# A nanobody on the helical face of an NTF2-family protein

## The covered surface

The binder lies across a surface where helices border a hydrophobic patch of strands, with acidic residues at its edges. The target is a nuclear transport factor 2 family protein from Actinomycetes, and the binder is a nanobody. Every structure here is modelled, and every verdict on binding is computed from those modelled interfaces, not measured.

Target sequence: MSNDNIILRGAASDALSGWTDLWNGELAKAEAICTPDVRIHFGGRTIGEAGDQVSTPSDLAGLIATFRATRPGLLYRVVEAYATADWGYSVWDATMGELHVGGIDTFHFTDGRIAHVYSVTAERPMSTSRRPPGGPG

Starting nanobody: QVQLVESGGGLVQPGGSLRLSCAASGSDIRFSTMGWYRQAPGEQRESVASMTSGGTTNYADSVKGRFTISRDNAKNTVALQMNSLKPEDTAVYYCHARTDIRGLGVDYWGQGTQVTVSS

Predicted complex (target, then binder):
Amino acid sequence: MSNDNIILRGAASDALSGWTDLWNGELAKAEAICTPDVRIHFGGRTIGEAGDQVSTPSDLAGLIATFRATRPGLLYRVVEAYATADWGYSVWDATMGELHVGGIDTFHFTDGRIAHVYSVTAERPMSTSRRPPGGPG
Amino acid sequence: QVQLVESGGGLVQPGGSLRLSCAASGSDIRFSTMGWYRQAPGEQRESVASMTSGGTTNYADSVKGRFTISRDNAKNTVALQMNSLKPEDTAVYYCHARTDIRGLGVDYWGQGTQVTVSS
Repeated sequence: MSNDNIILRGAASDALSGWTDLWNGELAKAEAICTPDVRIHFGGRTIGEAGDQVSTPSDLAGLIATFRATRPGLLYRVVEAYATADWGYSVWDATMGELHVGGIDTFHFTDGRIAHVYSVTAERPMSTSRRPPGGPG
Repeated sequence: QVQLVESGGGLVQPGGSLRLSCAASGSDIRFSTMGWYRQAPGEQRESVASMTSGGTTNYADSVKGRFTISRDNAKNTVALQMNSLKPEDTAVYYCHARTDIRGLGVDYWGQGTQVTVSS
């Protein structure tokens, strides 16, 4: 492991762990891990506009609640994550039934709290694909 | 549970006006693209008007200048003001919502409200 990629200390590590919990429905984590003026930037024309409506942790929690309300069984998992005191990233997968996608988030921290996030969703999972049991194609 | 409930439909003479309203519950429309679609008997459902969460609107050519979509985020409602109504506007009108962040976009629909324009 390169020390250049892994400088993870208390607050930033807690913030990254809390980010996954937040997107999995622990909405109180928004206030706990984010700065009061948090911003999230989604890649994509229409998707980005929804993120632009977020200017507080309460807005962020509301956005996530709205998203989850239409997606029963949505689950996020971390594939890889790293943070320093000032920035970090998380590579993630998301599943909902048979649907499986992934993405990458990058983070800027202020005093161990998330201040800015840039988020891009990919069309397939970011983890190594597994052959299904029983072998259907 | 996300629900979209339309109201304001009815019978109106050509040239008249109606205002449709859609009340959303179980979701915050501030983070959604909201829209109105319509379906006449034997036809495919078609987009009439839409508004992104950032306020960008789109209208079908057949309704431009006559219909106006608006939203009230505080009341969690979206409306369609329909002026200069024509017989060809006769249809069931459906409220539509889509929240398409971080993948896995899903469409949600109301039950519809009938608009009949009859001379």

Numbering runs sequentially along each chain. In the starting model, CDR1 lies along the target's helices, with binder F31 on Q53, G62, L63 and T66, and binder R30 paired with D59. CDR2 meets target E49. CDR3 supplies I101 and R102 to the patch around W23, F42 and F67, while L104 covers M96, L99 and V101.

## CDR1 and CDR3 across the patch

As a result of F31Y and D100I together, predicted affinity decreases sharply. Binder F31 in CDR1 packs on target Q53, G62, L63 and T66, and D100 in CDR3 packs on I47. The model gives no dependable placement for either new side chain. Tyrosine's added hydroxyl may sit poorly where F31 meets L63, but the pair cannot be separated.

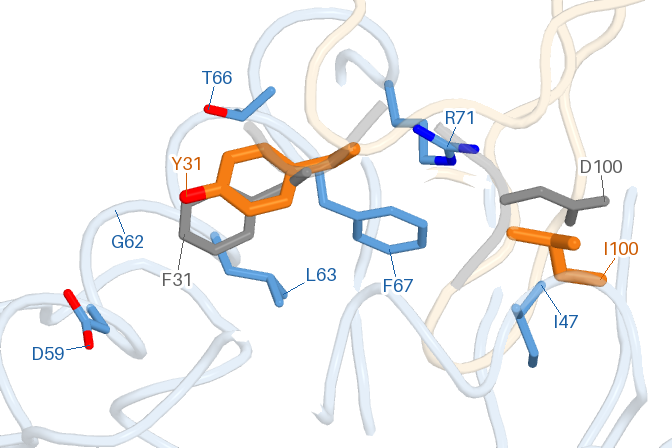
Close-up of F31Y and D100I, old side chains gray, new ones orange and target residues blue, including I47, L63 and T66. In every panel, a dashed line is a polar contact in that particular model; a bond that most other predictions lack is treated as absent in the text.

The candidate with G26D, R30S and R102I binds the target much worse, probably. Binder G26 only grazes A69, but R30 forms a salt bridge with target D59, and R102 forms one with D105 while packing on W23, F42, F67, Y76 and W92. The new contacts cannot be read reliably. Serine and isoleucine carry no charge to pair with those acids, a likely reason for the drop.

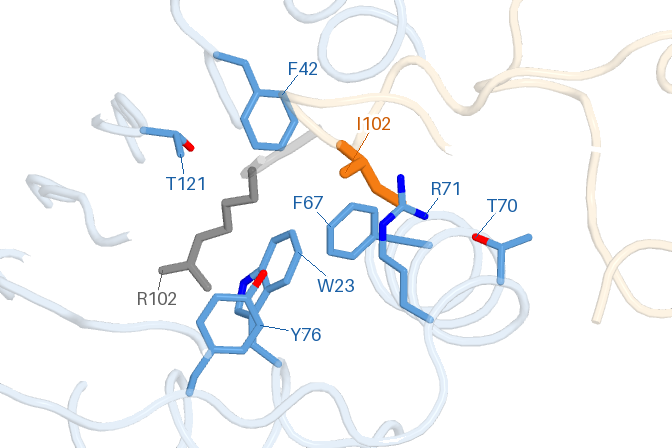
Close-up of R102I laid onto the earlier design's pose, with target residues W23, F42, F67 and Y76.

The next candidate carries G105E alone and is predicted to outperform the best design so far. This CDR3 position brushes target R71 both before and after. Nearby, the side chain of binder T99 gains a hydrogen bond to R71 and gives up its packing on F67. An acid near a basic arginine is plausibly favorable, though so light a contact explains little. G105E is carried forward.

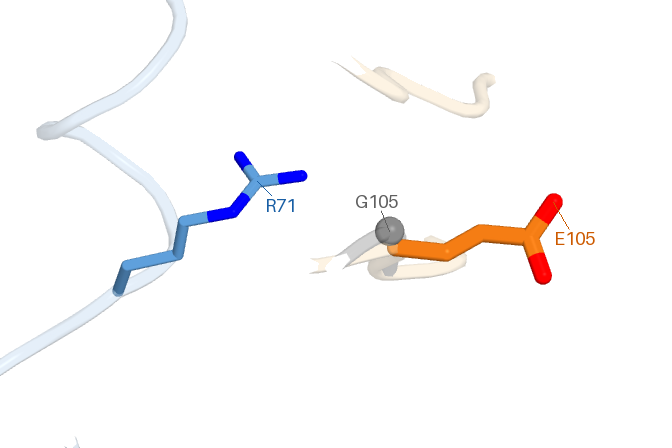
Close-up of G105E beside target residue R71.

## The E49 edge and the neighboring loops

Versus the best design so far, the variant with T52N, G54Y and R102D is probably a much weaker binder. In CDR2, T52 hydrogen-bonds to target E49, as does the backbone of G54. In CDR3, R102 packs on W23, F42, Y76 and W92 and pairs with D105. None of the replacements settles into a trustworthy position. Aspartate at 102 would set negative charge near D105, which probably contributes.

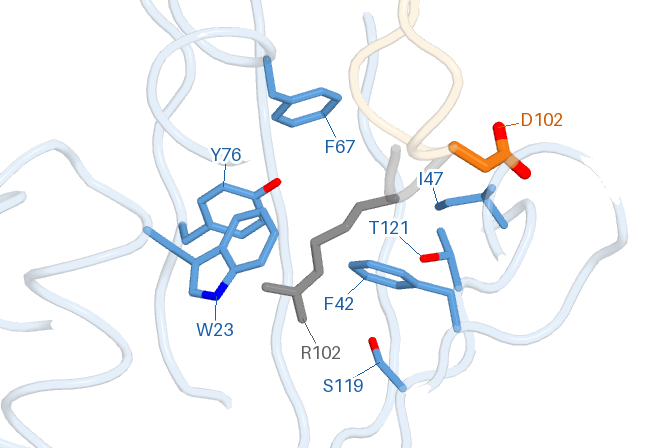
Close-up of R102D laid onto the earlier design's pose, with target residues W23, F42, F67 and Y76.

As a result of S32K and D100A, affinity is predicted to fall steeply. Both mutations replace residues with light contacts: binder S32 in CDR1 touches T66, and D100 in CDR3 touches I47 and R71. The modelled interface is too uncertain to show what follows. The long lysine may crowd the space that a small serine occupies, but the contacts alone do not account for so large a loss.

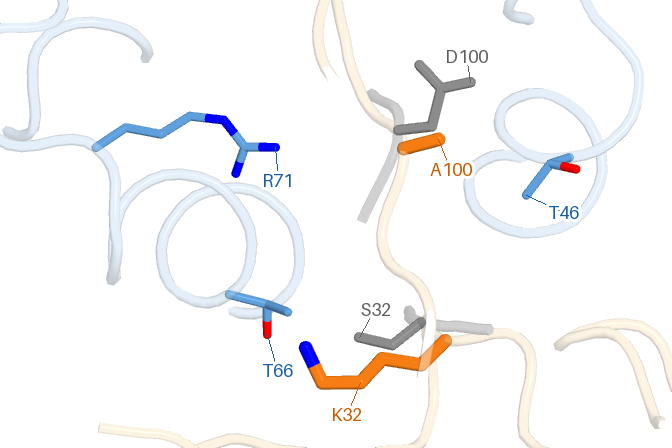
Close-up of S32K and D100A, with target residues T46, T66 and R71.

The candidate with T52D as its only mutation binds the target far worse, probably. Binder T52, in CDR2, hydrogen-bonds to target E49. No reliable contact can be assigned to the aspartate. With a single mutation the loss belongs to this position, and repulsion between two acidic side chains is the likely reason.

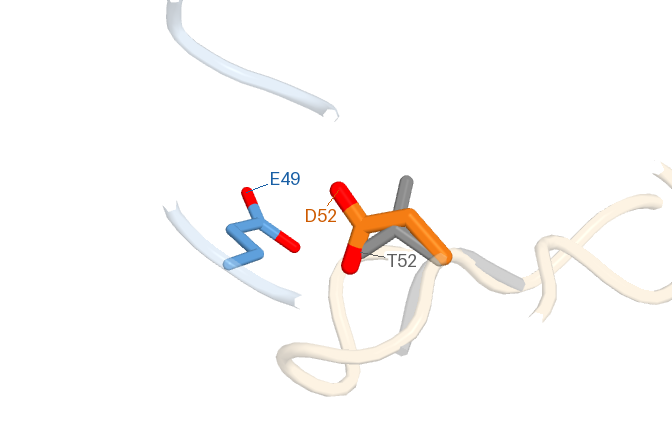
Close-up of T52D laid onto the earlier design's pose, with target residue E49.

A candidate carrying D28K, F31R and D100W is predicted to underperform the best design so far by a wide margin. Before the change, the backbone of D28 hydrogen-bonds to target T66, F31 packs on Q53, D59, G62, L63 and T66, and D100 lightly meets I47 and R71. Afterward the model commits to no arrangement. Arginine brings charge to a spot where an aromatic ring met L63, one probable cost among three changes.

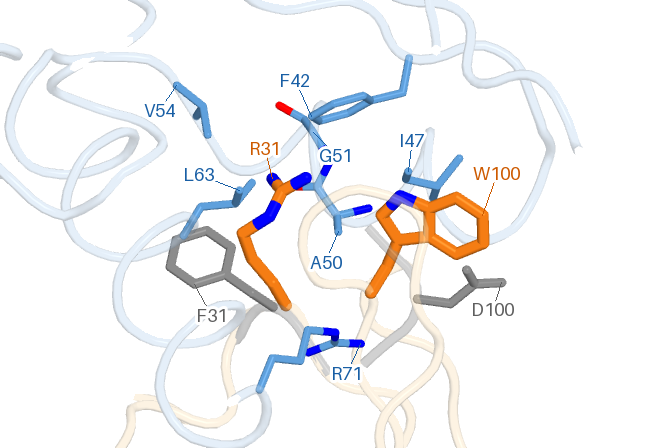
Close-up of F31R and D100W laid onto the earlier design's pose, with target residues I47, A50, L63 and R71.

Versus the best design so far, the variant with G54T and T56I is probably much the weaker binder. Both positions are in CDR2 and face target E49, G54 through a backbone hydrogen bond and T56 through a glancing touch. The new contacts remain unresolved. A side chain in place of glycine may disturb that backbone contact, though T56I could share the blame.

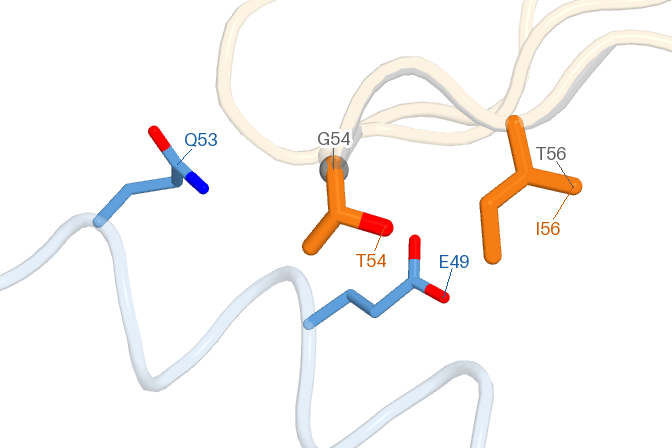
Close-up of G54T and T56I laid onto the earlier design's pose, with target residues E49 and Q53.

## The hydrophobic patch and the T66 helix

As a result of D100I and I101Y, predicted affinity decreases greatly. These CDR3 neighbors differ in role: D100 makes slight contact with target I47 and R71, while I101 packs on W23, F42, A50, L63 and F67. The model does not place the new pair with any certainty. D100I also accompanied the loss in the first candidate, so it draws some suspicion, but this result cannot divide the effect.

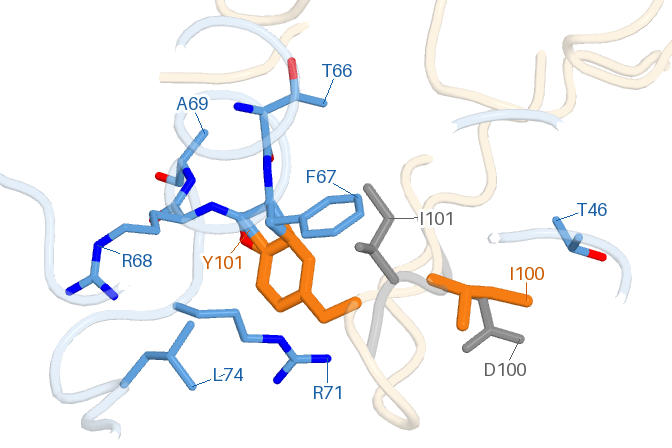
Close-up of D100I and I101Y, with target residues T46, T66, F67 and R71.

The candidate with D28K, S32R and T33I binds the target far worse, probably. All three mutations are in CDR1. The backbone of binder D28 hydrogen-bonds to T66, S32 touches T66, and T33 touches T46. What replaces these contacts is unclear. Arginine is much larger than serine and may not fit beside T66, but the three changes arrive together.

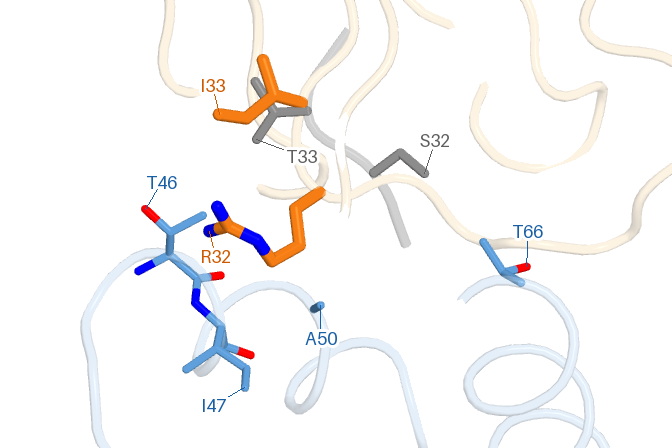
Close-up of S32R and T33I laid onto the earlier design's pose, with target residues T46, I47, A50 and T66.

The candidate carrying T33V and D100S is predicted to match the best design so far. V33 keeps the light touch on target T46, and S100 now packs on T46 instead of brushing I47 and R71. Binder F31 gains A50, T99 gains F67 and I101 gains R71, while R30 loses Q53 and I101 loses F42 and L63. These gains and losses may roughly cancel. Neither mutation is carried forward.

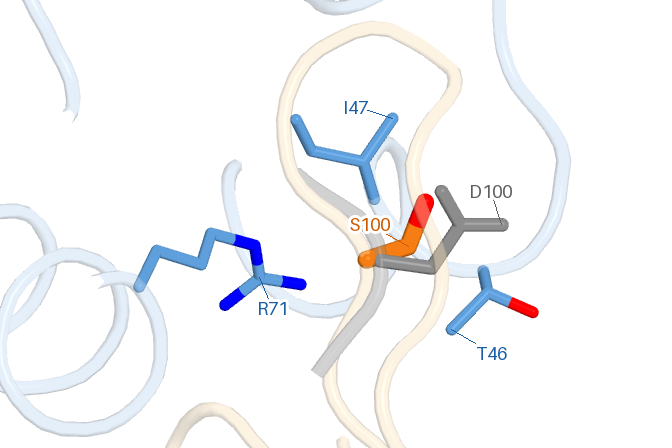
Close-up of D100S, with target residues T46, I47 and R71.

Versus the best design so far, the variant with S32N alone is probably a far weaker binder. N32 still only touches target T66, but elsewhere in CDR1 the backbone of D28 loses its hydrogen bond to T66, and R30 no longer packs on Q53. Asparagine is polar like serine but larger, so its size may be what unsettles the loop.

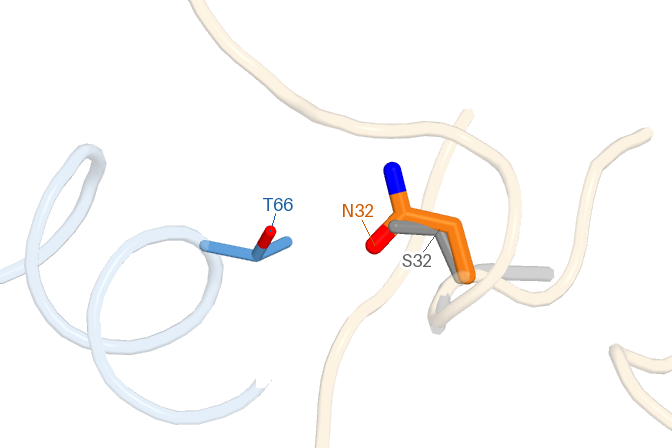
Close-up of S32N beside target residue T66.

As a result of S27V, affinity is predicted to decrease plainly. This CDR1 residue moves from brushing target T66 to packing on it, and binder L104 gains contact with R71, while V2 in the framework loses T70. Trading a polar side chain for a nonpolar one beside threonine may be unfavorable. More contact here does not bring a better prediction.

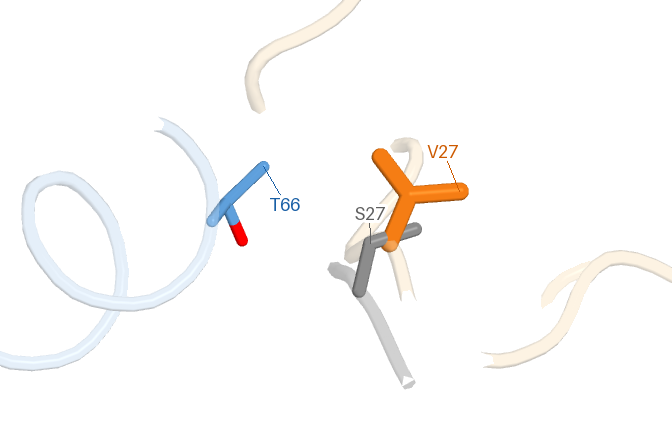
Close-up of S27V beside target residue T66.

The candidate with D28R, T56P and I101T binds the target worse, probably. R28 loses the backbone hydrogen bond to target T66, P56 packs on E49, and T101 keeps F42, L63 and F67 but gives up W23 and A50. F31 gains A50, T99 gains F67, and the S53 side chain hydrogen-bonds to the backbone of E49; R30 loses Q53, and T99 loses its side-chain bond to R71. Threonine's smaller, more polar side chain probably covers the patch less well than isoleucine, though the mutations are not separated.

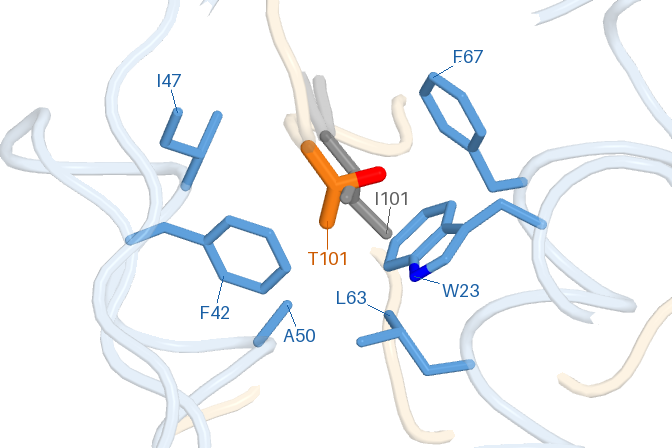
Close-up of I101T, with target residues W23, F42, A50, L63 and F67.

The candidate carrying F31Y, G54T and L104E is predicted to fall far short of the best design so far. Binder F31 packs on target Q53, D59, G62, L63 and T66, the backbone of G54 hydrogen-bonds to E49, and L104 packs on F67, L99 and V101 while its backbone bonds to R71. No firm picture of the mutated contacts emerges. A charged glutamate facing L99 and V101 is a likely burden, alongside the other two changes.

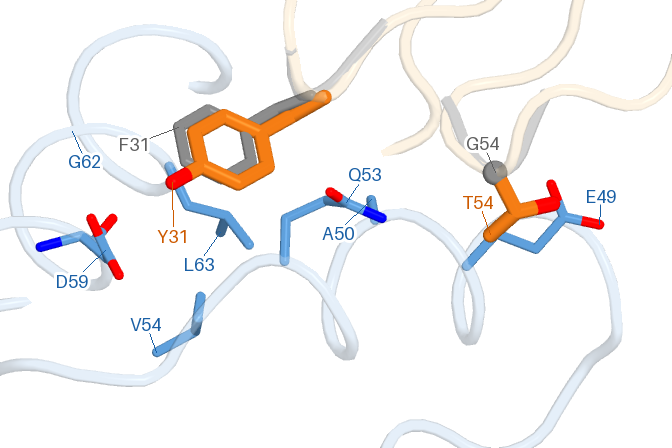
Close-up of F31Y and G54T laid onto the earlier design's pose, with target residues E49, Q53, D59 and L63.

## CDR3 and its CDR2 neighbors

Versus the best design so far, the variant with I101Y and V106Q is probably a much stronger binder. Y101 gives up target W23 but stays packed on F42, A50, L63 and F67, and its side chain hydrogen-bonds to the backbone of L63 and F67. Q106 keeps R71 and drops T70. Binder T52 also packs on T46, and R102 gains a hydrogen bond to S119. Tyrosine's mix of aromatic ring and polar hydroxyl plausibly suits this site, but V106Q may contribute. Both mutations are carried forward.

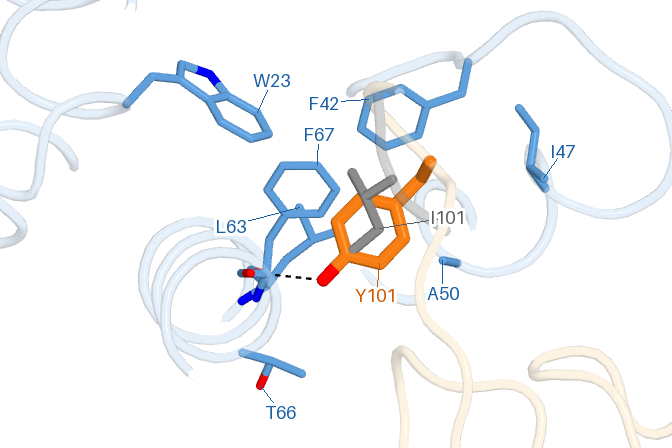
Close-up of I101Y, with target residues F42, A50, L63, T66 and F67.

As a result of T52S, L104I and Q106D, predicted affinity decreases severely. S52 keeps the hydrogen bond to target E49 but loses T46. I104 keeps its backbone bond to R71, yet packs on R71 instead of M96, L99 and V101. D106 trades R71 for T70, and binder R102 loses F67 and S119. The lost hydrophobic packing at 104 is a probable cause, not an isolated one.

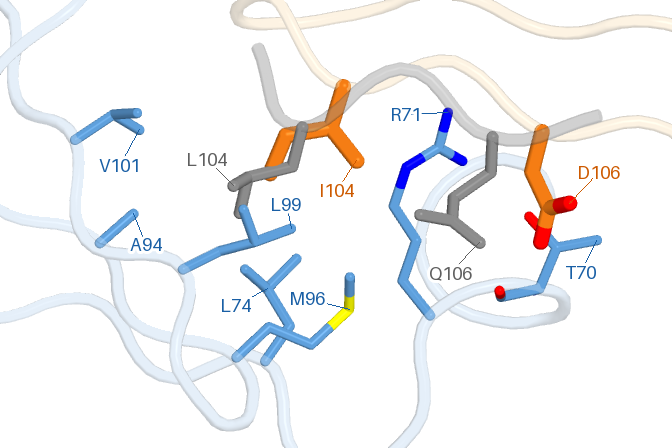
Close-up of L104I and Q106D, with target residues T70, R71, M96, L99 and V101.

The candidate with T56H, E105G and Y108T binds the target better, probably. H56 in CDR2 now hydrogen-bonds to target E49, which T56 only brushed. G105 touches R71 as lightly as the glutamate did, and T108 merely grazes T70, where the tyrosine packed. Histidine's polar ring is a reasonable partner for an acid, though the gain belongs to all three mutations jointly. All three are carried forward.

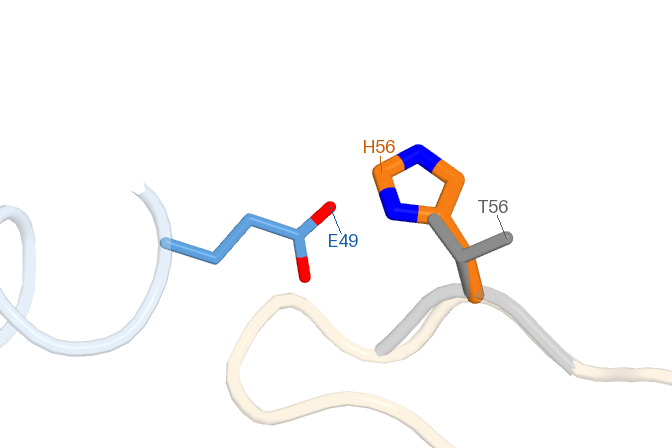
Close-up of T56H beside target residue E49.

This last candidate is the overall best, and it is predicted to bind far better than the starting nanobody. It differs from the start by T56H, I101Y, V106Q and Y108T; position 105 is glycine again.

Final design: QVQLVESGGGLVQPGGSLRLSCAASGSDIRFSTMGWYRQAPGEQRESVASMTSGGHTNYADSVKGRFTISRDNAKNTVALQMNSLKPEDTAVYYCHARTDYRGLGQDTWGQGTQVTVSS

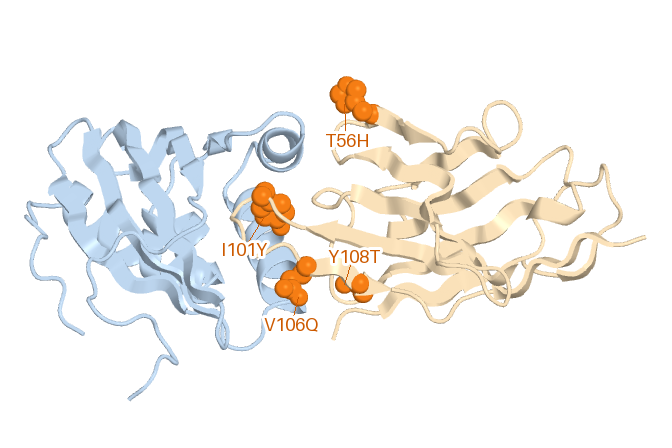
The whole final complex, with the target pale blue, the binder pale orange and the side chains that differ from the start as orange spheres.

## What this target wants from a binder

The predictions favor a CDR3 that fills the hydrophobic patch without losing its charge pairing. At 101, a large side chain looks best: tyrosine appears in the strongest gain, though it also appears in a loss beside D100I, so its neighbor matters. At 102, arginine suits both the aromatic surroundings and target D105; isoleucine and aspartate appear only in large losses. At 104, leucine is the safe choice against L99 and V101. Position 100 tolerates serine alongside T33V, while isoleucine, alanine and tryptophan there all come with losses.

In CDR1, the predictions favor phenylalanine at 31, arginine at 30 facing D59, and a small serine at 32, where even asparagine alone is costly. S27 is also better left polar.

In CDR2, the clearest warning is against an acid at 52, facing E49. Threonine is the best choice seen there, and glycine at 54 is worth keeping, although its replacements were never tested alone. Histidine at 56 is promising for the same acidic neighbor. Position 105 is less settled: glutamate helped alone, yet glycine returned within a better combination.